Researcher: The target is a DUF1642 domain-containing protein from Bacillales: MKKKVLVKLNDLIGEIEIQIDETFTYINTQTGEIITLSREEMRAAEDEGPLENYPDWQRENIEKAIQIIEDENEVYLDFTLRNGFHEYEIIEEFIGTISDTEVRKELFGVIQGRGAFRRFKDGIREHEVETQWYEFKEKKLRELVIEWCEENGLAIEE

The starting design is a 75-residue minibinder: MISLDERLSPRELIDIYRDVIREVEEADPNSPLEAIMESLADIFEDAMGRGDAELAQRALARMRMFLDDYLRRRR

A model of the two together, with the target as the first chain:
Amino acid sequence: MKKKVLVKLNDLIGEIEIQIDETFTYINTQTGEIITLSREEMRAAEDEGPLENYPDWQRENIEKAIQIIEDENEVYLDFTLRNGFHEYEIIEEFIGTISDTEVRKELFGVIQGRGAFRRFKDGIREHEVETQWYEFKEKKLRELVIEWCEENGLAIEE
Amino acid sequence: MISLDERLSPRELIDIYRDVIREVEEADPNSPLEAIMESLADIFEDAMGRGDAELAQRALARMRMFLDDYLRRRR
């Protein structure tokens, strides 16, 4: 009987909430470790050059990056959900749940075009639905991460 | 060589990051670091305002990662 590896749910949610192009997130499917590497650490691992100019903590990350690049046994899994998260669509879905028609229409209006996220943040504060938004977002992120983990054979530690 | 101390308060760390952003802007105006650090600082302040300590700590750790990477390149 094969035992599923536990991965911390809140850590995966955190990786989605900090979406920046300069990091790469992997999961060690044997230990449940979540590994986030910088673009420089991945580049250094690909270059196979001397590591003596890196601090100890970064050398450790580059060594993990090398293991990930050389992995031929599907030990490391790319956390692809992080790249596929579309906050704008979640915002639209949230606005659609608002029962007050005037608030809903205004919020749909403010998210059109450039600056949508900033104006949305201002709007939910103005209309006093900020708490509802973050509860909705948290629930949605939990559902997405749990589903992704099930599809990839991982168990969740809460 | 500048070494960031984990014991600094979050406010002190953000002040250091903002000083680095000004330096980056002068040295390499095409660097994405300013936008990255501003985004991380915004995430941090929002998380603190909501009491999400885990997200706040994650944002600070990510800021430290990019700052350390920048300081290494300067040598």

Where does it sit?

Modeller: Mainly its fourth helix lies across target Ile18 and Ile20, amid acidic residues such as Glu15 and Glu40, and reaches Trp57. All structures and outcomes here are computed, with no affinity measured. Each step edits the binder's best version so far, the baseline.

Researcher: What does Ser31Ala do?

Modeller: It scores above the start and becomes the baseline. Neither side chain at this loop position holds a target contact. Binder Met1 newly meets target Trp57, but the cause of the gain is unclear.

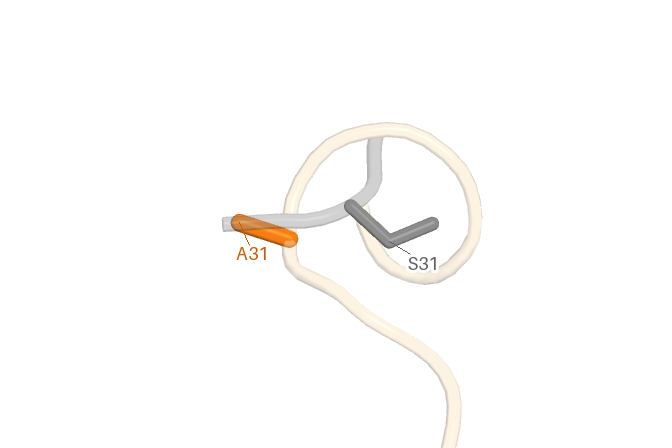
Ser31Ala, with the old side chain gray and the new orange; target residues, blue in these views, are too distant to appear. Only one of the repeated predictions is pictured each time, with dashes for its possible hydrogen bonds; the description keeps to bonds found in a majority of the models.

Researcher: And Phe66Arg?

Modeller: Computed binding goes down sharply, with no reliable placement of the binder. In helix 4, the ring rests against target Ile20, Glu22 and Thr23, packing that this baseline may depend on.

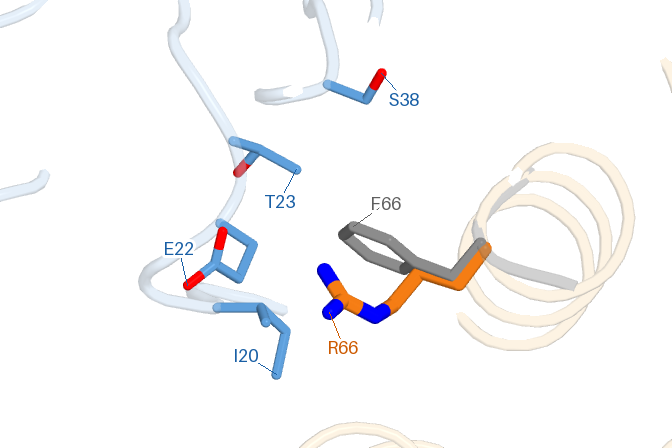
Phe66Arg overlaid on the earlier pose, with target Ile20, Glu22, Thr23 and Ser38.

Researcher: How about Met1Pro/Ile2Leu?

Modeller: The pair scores below the baseline. Met1 lies against target Trp57, whereas both new residues only graze it, so the tip may lose useful nonpolar contact.

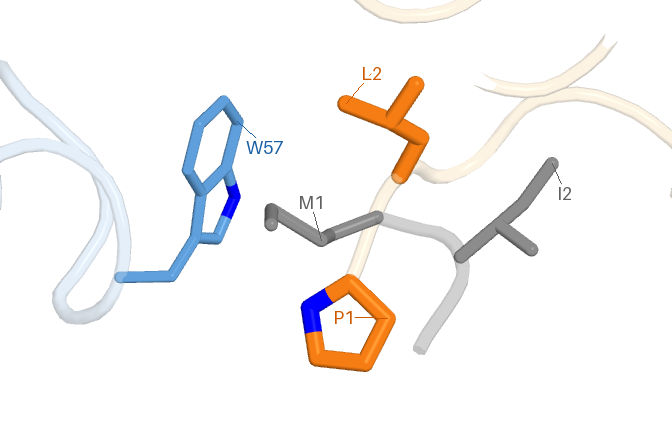
Met1Pro/Ile2Leu beside target Trp57.

Researcher: What about Arg11Glu?

Modeller: Predicted affinity decreases. This helix 1 position has no lasting target contact either way, though added negative charge may suit an acidic target poorly.

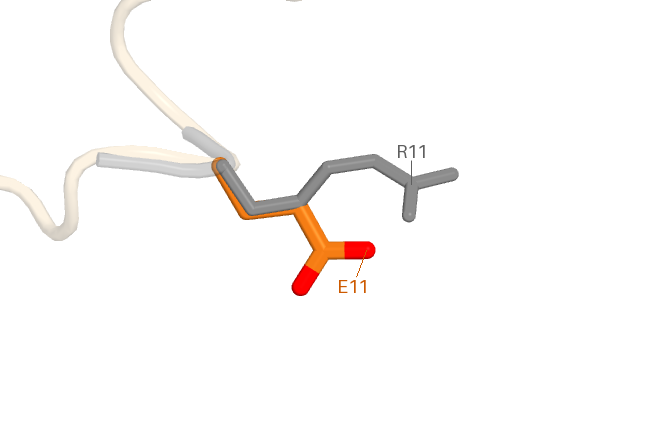
Arg11Glu, with no target residue in range.

Researcher: And Met65Leu/Arg72Phe/Arg75His?

Modeller: That is a far poorer predicted binder. Met65 loses target Ser38, Arg72 loses Tyr54, and position 75 no longer brushes Asn53. The blame cannot be divided among them.

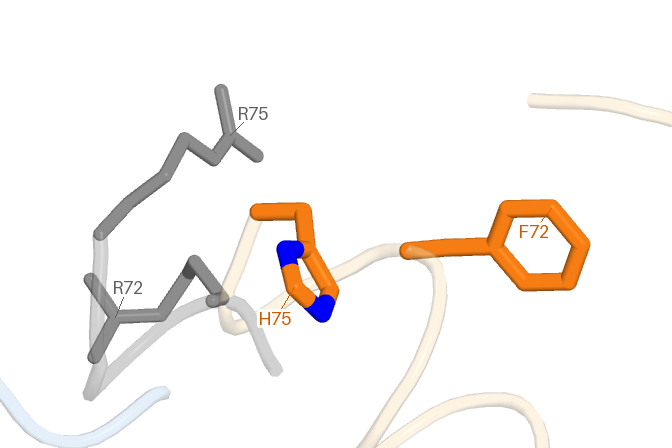
Arg72Phe/Arg75His, the old binder overlaid on the new pose, with no target residue nearby.

Researcher: What does Leu40Met change?

Modeller: It scores level with the baseline, so leucine stays. This helix 3 position trades target Ile20 for Ile18, apparently an even exchange of hydrophobic contacts.

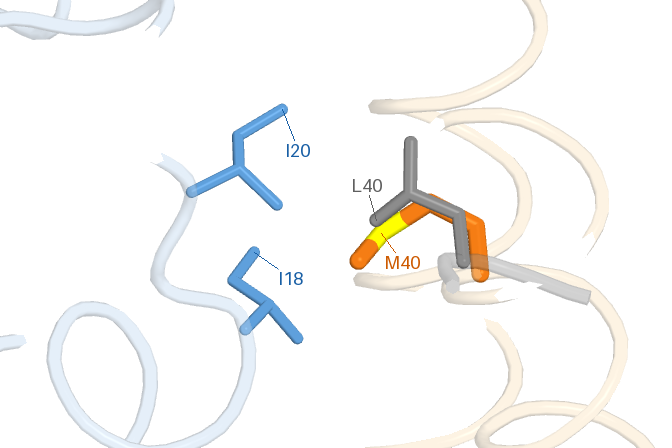
Leu40Met with target Ile18 and Ile20.

Researcher: How does Met65Phe/Phe66Arg/Arg72Leu fare?

Modeller: It underperforms badly in silico and yields no trustworthy pose. The original residues meet target Ser38, the Ile20 patch and Tyr54, respectively. Phe66Arg alone already does comparable damage on this baseline, so we learn little about the others.

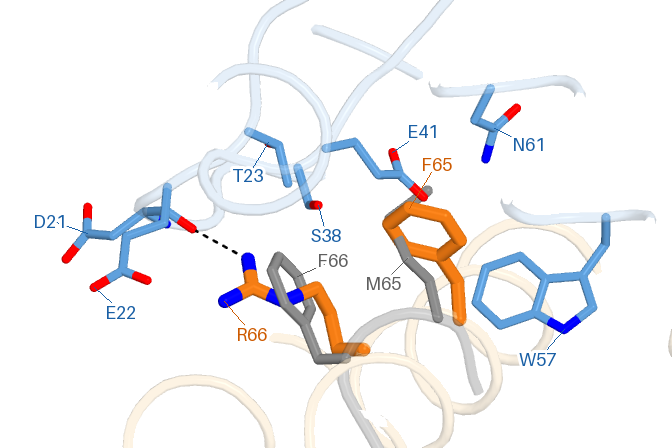
Met65Phe/Phe66Arg near target Glu22, Thr23, Ser38 and Trp57.

Researcher: And Met1Ile/Asp46Leu/Asp69Ser?

Modeller: Predicted affinity decreases steeply, and the binder's placement is uncertain. The edits remove Met1, which meets target Trp57, and two hydrogen-bonding aspartates: Asp46 bonds to target Tyr134, and Asp69 to Ser38 and Gln58. Any of these could matter.

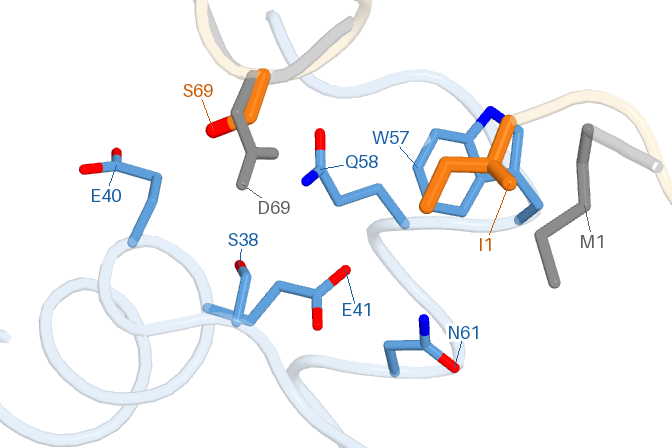
Met1Ile/Asp69Ser overlaid on the earlier pose, with target Ser38, Trp57 and Gln58.

Researcher: What about Ile43Ala/Asp69Ile?

Modeller: Computed binding goes up, and both edits enter the baseline. Ile69 gives up aspartate's hydrogen bonds but leans on target Glu40 and Trp57, and removes a negative charge near Glu41. Ala43 retains only a trace of the contact with target Ile18, while binder Arg50 gains a salt bridge to target Glu17. Better packing and less repulsion are plausible causes, though neither edit is isolated.

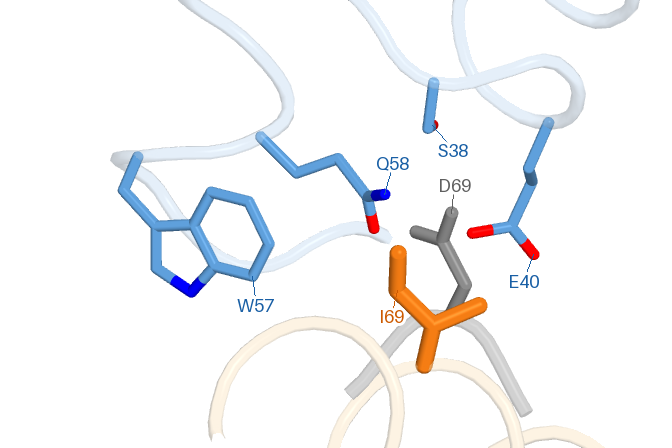
Asp69Ile among target Ser38, Glu40, Trp57 and Gln58.

Researcher: And Arg72Phe alone?

Modeller: It is a poorer predicted binder. Arg72 now forms a salt bridge with target Glu40, hydrogen-bonds to Gln58 and touches Pro55. Phenylalanine keeps only the Pro55 contact, suggesting that the charged, hydrogen-bonding tip matters.

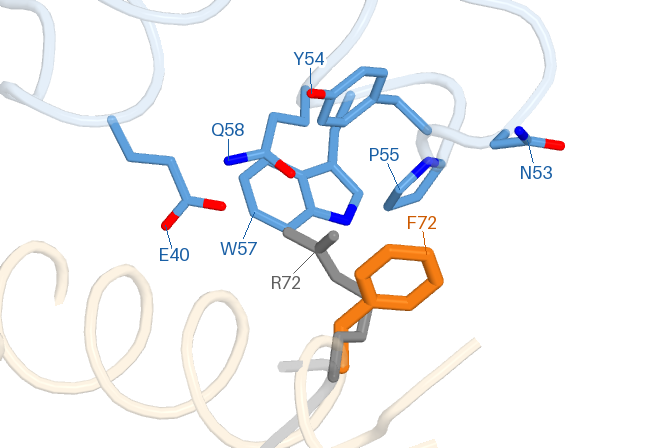
Arg72Phe with target Glu40, Pro55 and Gln58.

Researcher: How about Ile69Asn/Arg72Ala?

Modeller: That scores far below the baseline. Asn69 recovers hydrogen bonds to target Ser38 and Gln58 but gives up packing on Glu40 and Trp57, and Ala72 cannot form the salt bridge. The new bonds seem too little compensation.

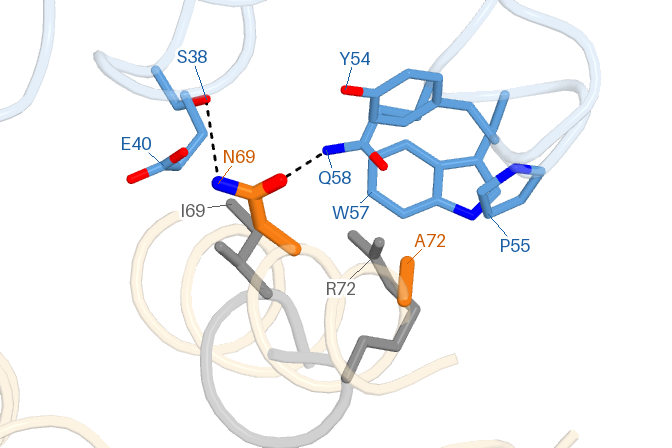
Ile69Asn/Arg72Ala with target Ser38, Glu40, Trp57 and Gln58.

Researcher: What does Arg50Leu/Asp68Asn/Tyr70Phe do?

Modeller: Computed binding goes down a long way. Leu50 still meets target Tyr134 but cannot pair with Glu17. Asn68 only skims target Trp57, and position 70 stays out of contact. The missing salt bridge is one suspect, as is lost packing by binder Leu40 and Leu55 on target Ile20 and Ile18.

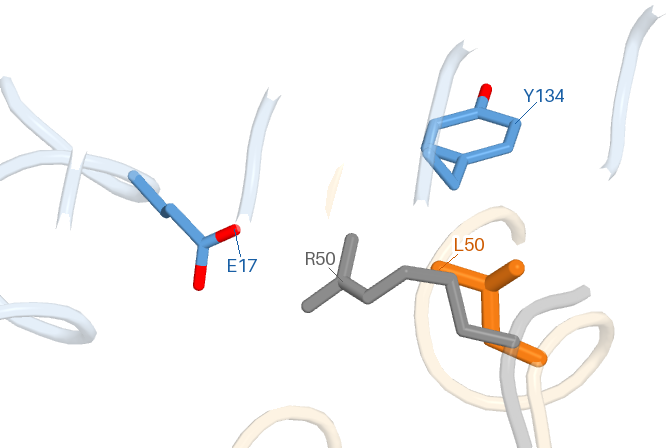
Arg50Leu with target Glu17 and Tyr134.

Researcher: And Leu55Asn/Ile69Thr?

Modeller: It underperforms heavily in silico. Leu55 covers target Gly14, Glu17 and Ile18, while asparagine hardly reaches the surface. Thr69 only brushes target Glu40 and Trp57. Both swaps make helix 4 more polar, probably weakening its packing in two places.

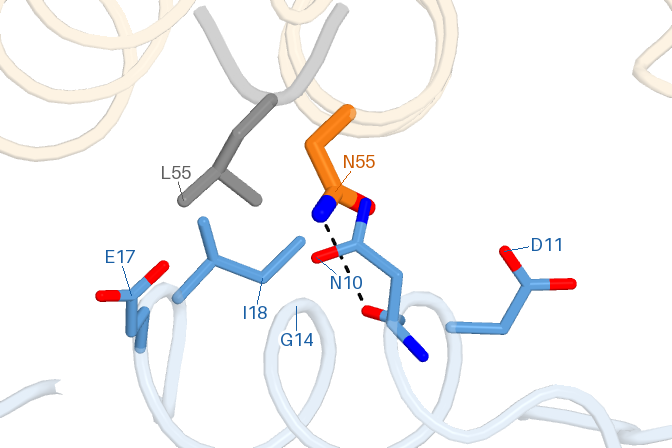
Leu55Asn with target Gly14, Glu17 and Ile18.

Researcher: What about Ser3Thr/Gly49Arg/Phe66Arg?

Modeller: Predicted affinity increases, making this the baseline. Thr3 makes no lasting contact, Arg49 grazes target Tyr134, and Arg66 keeps only Ile20 of the ring's partners. The pose shifts: binder Ile36 leaves target Ile20 and Glu22, while binder Glu38 settles against Ile20 and hydrogen-bonds to the backbone of Asp21, despite their like charges. Extra positive charge may suit this acidic surface, but no edit can take sole credit. Given its earlier losses, the effect of Phe66Arg seems to depend on the surrounding sequence.

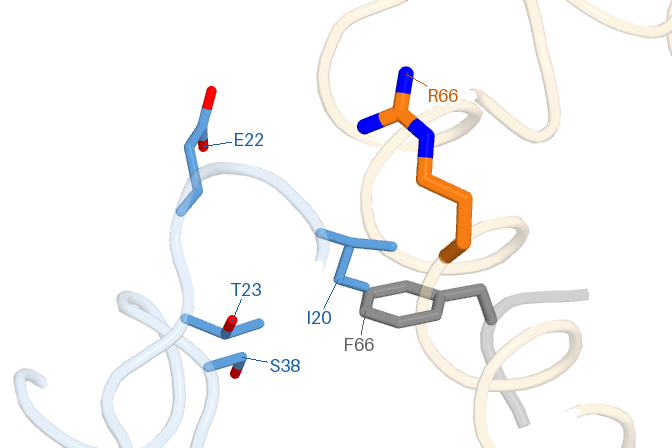
Phe66Arg with target Ile20, Glu22, Thr23 and Ser38.

Researcher: How does Asp5Glu/Val24Ala fare?

Modeller: It scores well below the baseline, by a large margin. Neither position, in a loop and helix 1, holds a target contact. Binder Glu38 leaves target Ile20 and Asp21 for a salt bridge with Arg118, so the effect is presumably indirect.

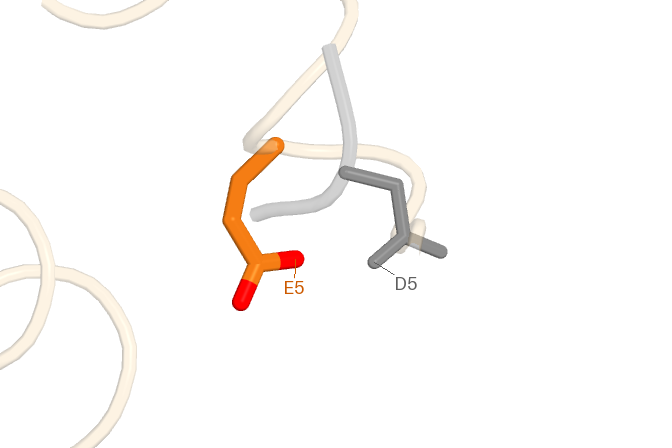
Asp5Glu, the old binder overlaid on the new pose, with no target residue in range.

Researcher: And Ser9Thr/Met48Glu/Leu60Ala?

Modeller: Computed binding goes down steeply. All three lie off the interface, yet the pose moves and binder Glu38 again loses target Ile20 and Asp21. Removing two large hydrophobic side chains may unsettle the helical bundle.

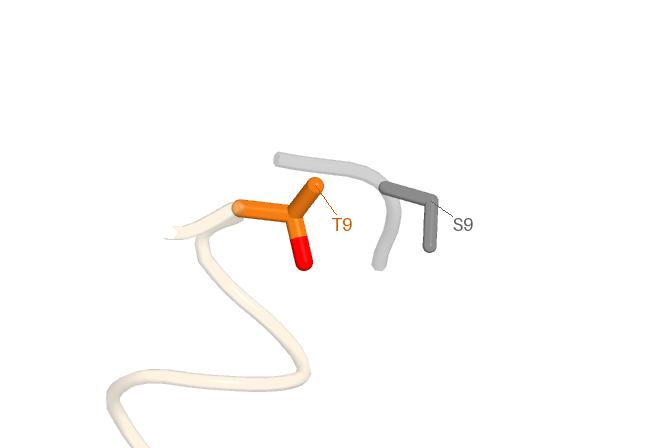
Ser9Thr, the old binder overlaid on the new pose, with no target residue nearby.

Researcher: What about Ile36Ala/Ala41Ser?

Modeller: It is a much poorer predicted binder. Neither position holds a target contact in this pose, but they flank binder Glu38, which loses the same partners. They may help position its loop, though the contacts cannot establish that.

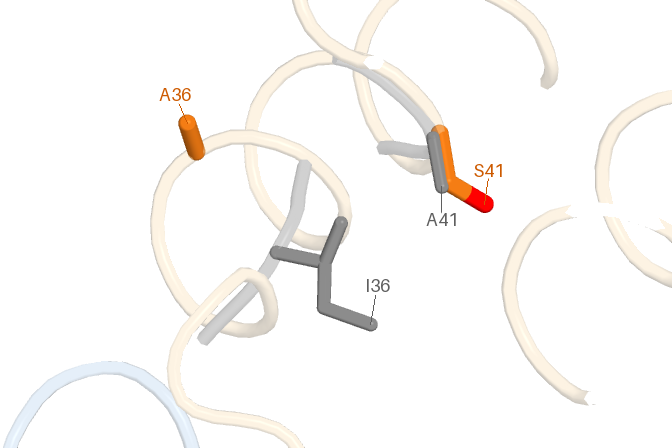
Ile36Ala/Ala41Ser, the old binder overlaid on the new pose, with no target residue close by.

Researcher: Which design comes out best?

Modeller: The one carrying Ser3Thr/Ser31Ala/Ile43Ala/Gly49Arg/Phe66Arg/Asp69Ile, which scores far above the start and has a confidently predicted interface: MITLDERLSPRELIDIYRDVIREVEEADPNAPLEAIMESLADAFEDAMRRGDAELAQRALARMRMRLDIYLRRRR

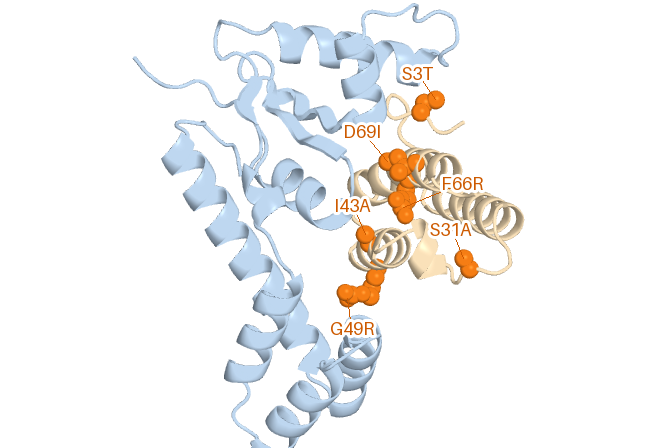
The final complex, target pale blue and binder pale orange, with side chains changed from the start as orange spheres.

Researcher: So what does this target want from a binder?

Modeller: The predictions favor a hydrophobic center ringed by charge pairs. Binder Leu40, Leu55 and Met65 cover target Ile18 and Ile20, with methionine also tolerated at 40. Position 69 seems to prefer nonpolar isoleucine, finally resting on target Ser38, although it is only ever changed alongside other residues.

Around that center, binder arginines meet target acids: Arg50 with Glu17, Arg58 with Asp11 and Glu15, Arg62 with Glu15, and Arg73 with Glu22. Arg72, beside target Glu40, is favored over phenylalanine. Binder Glu34 and Asp46 pair with target Arg118 and Lys121, and binder Glu38 holds the backbone of target Asp21. Several of these roles rest on modelled contacts alone.

The predictions disfavor designs that strip the charge from Arg50 or Arg72, put small polar residues at 55 and 69, or trim hydrophobic residues away from the interface. Arginine at 66 is favored only in the final combination, so it should not be copied in isolation.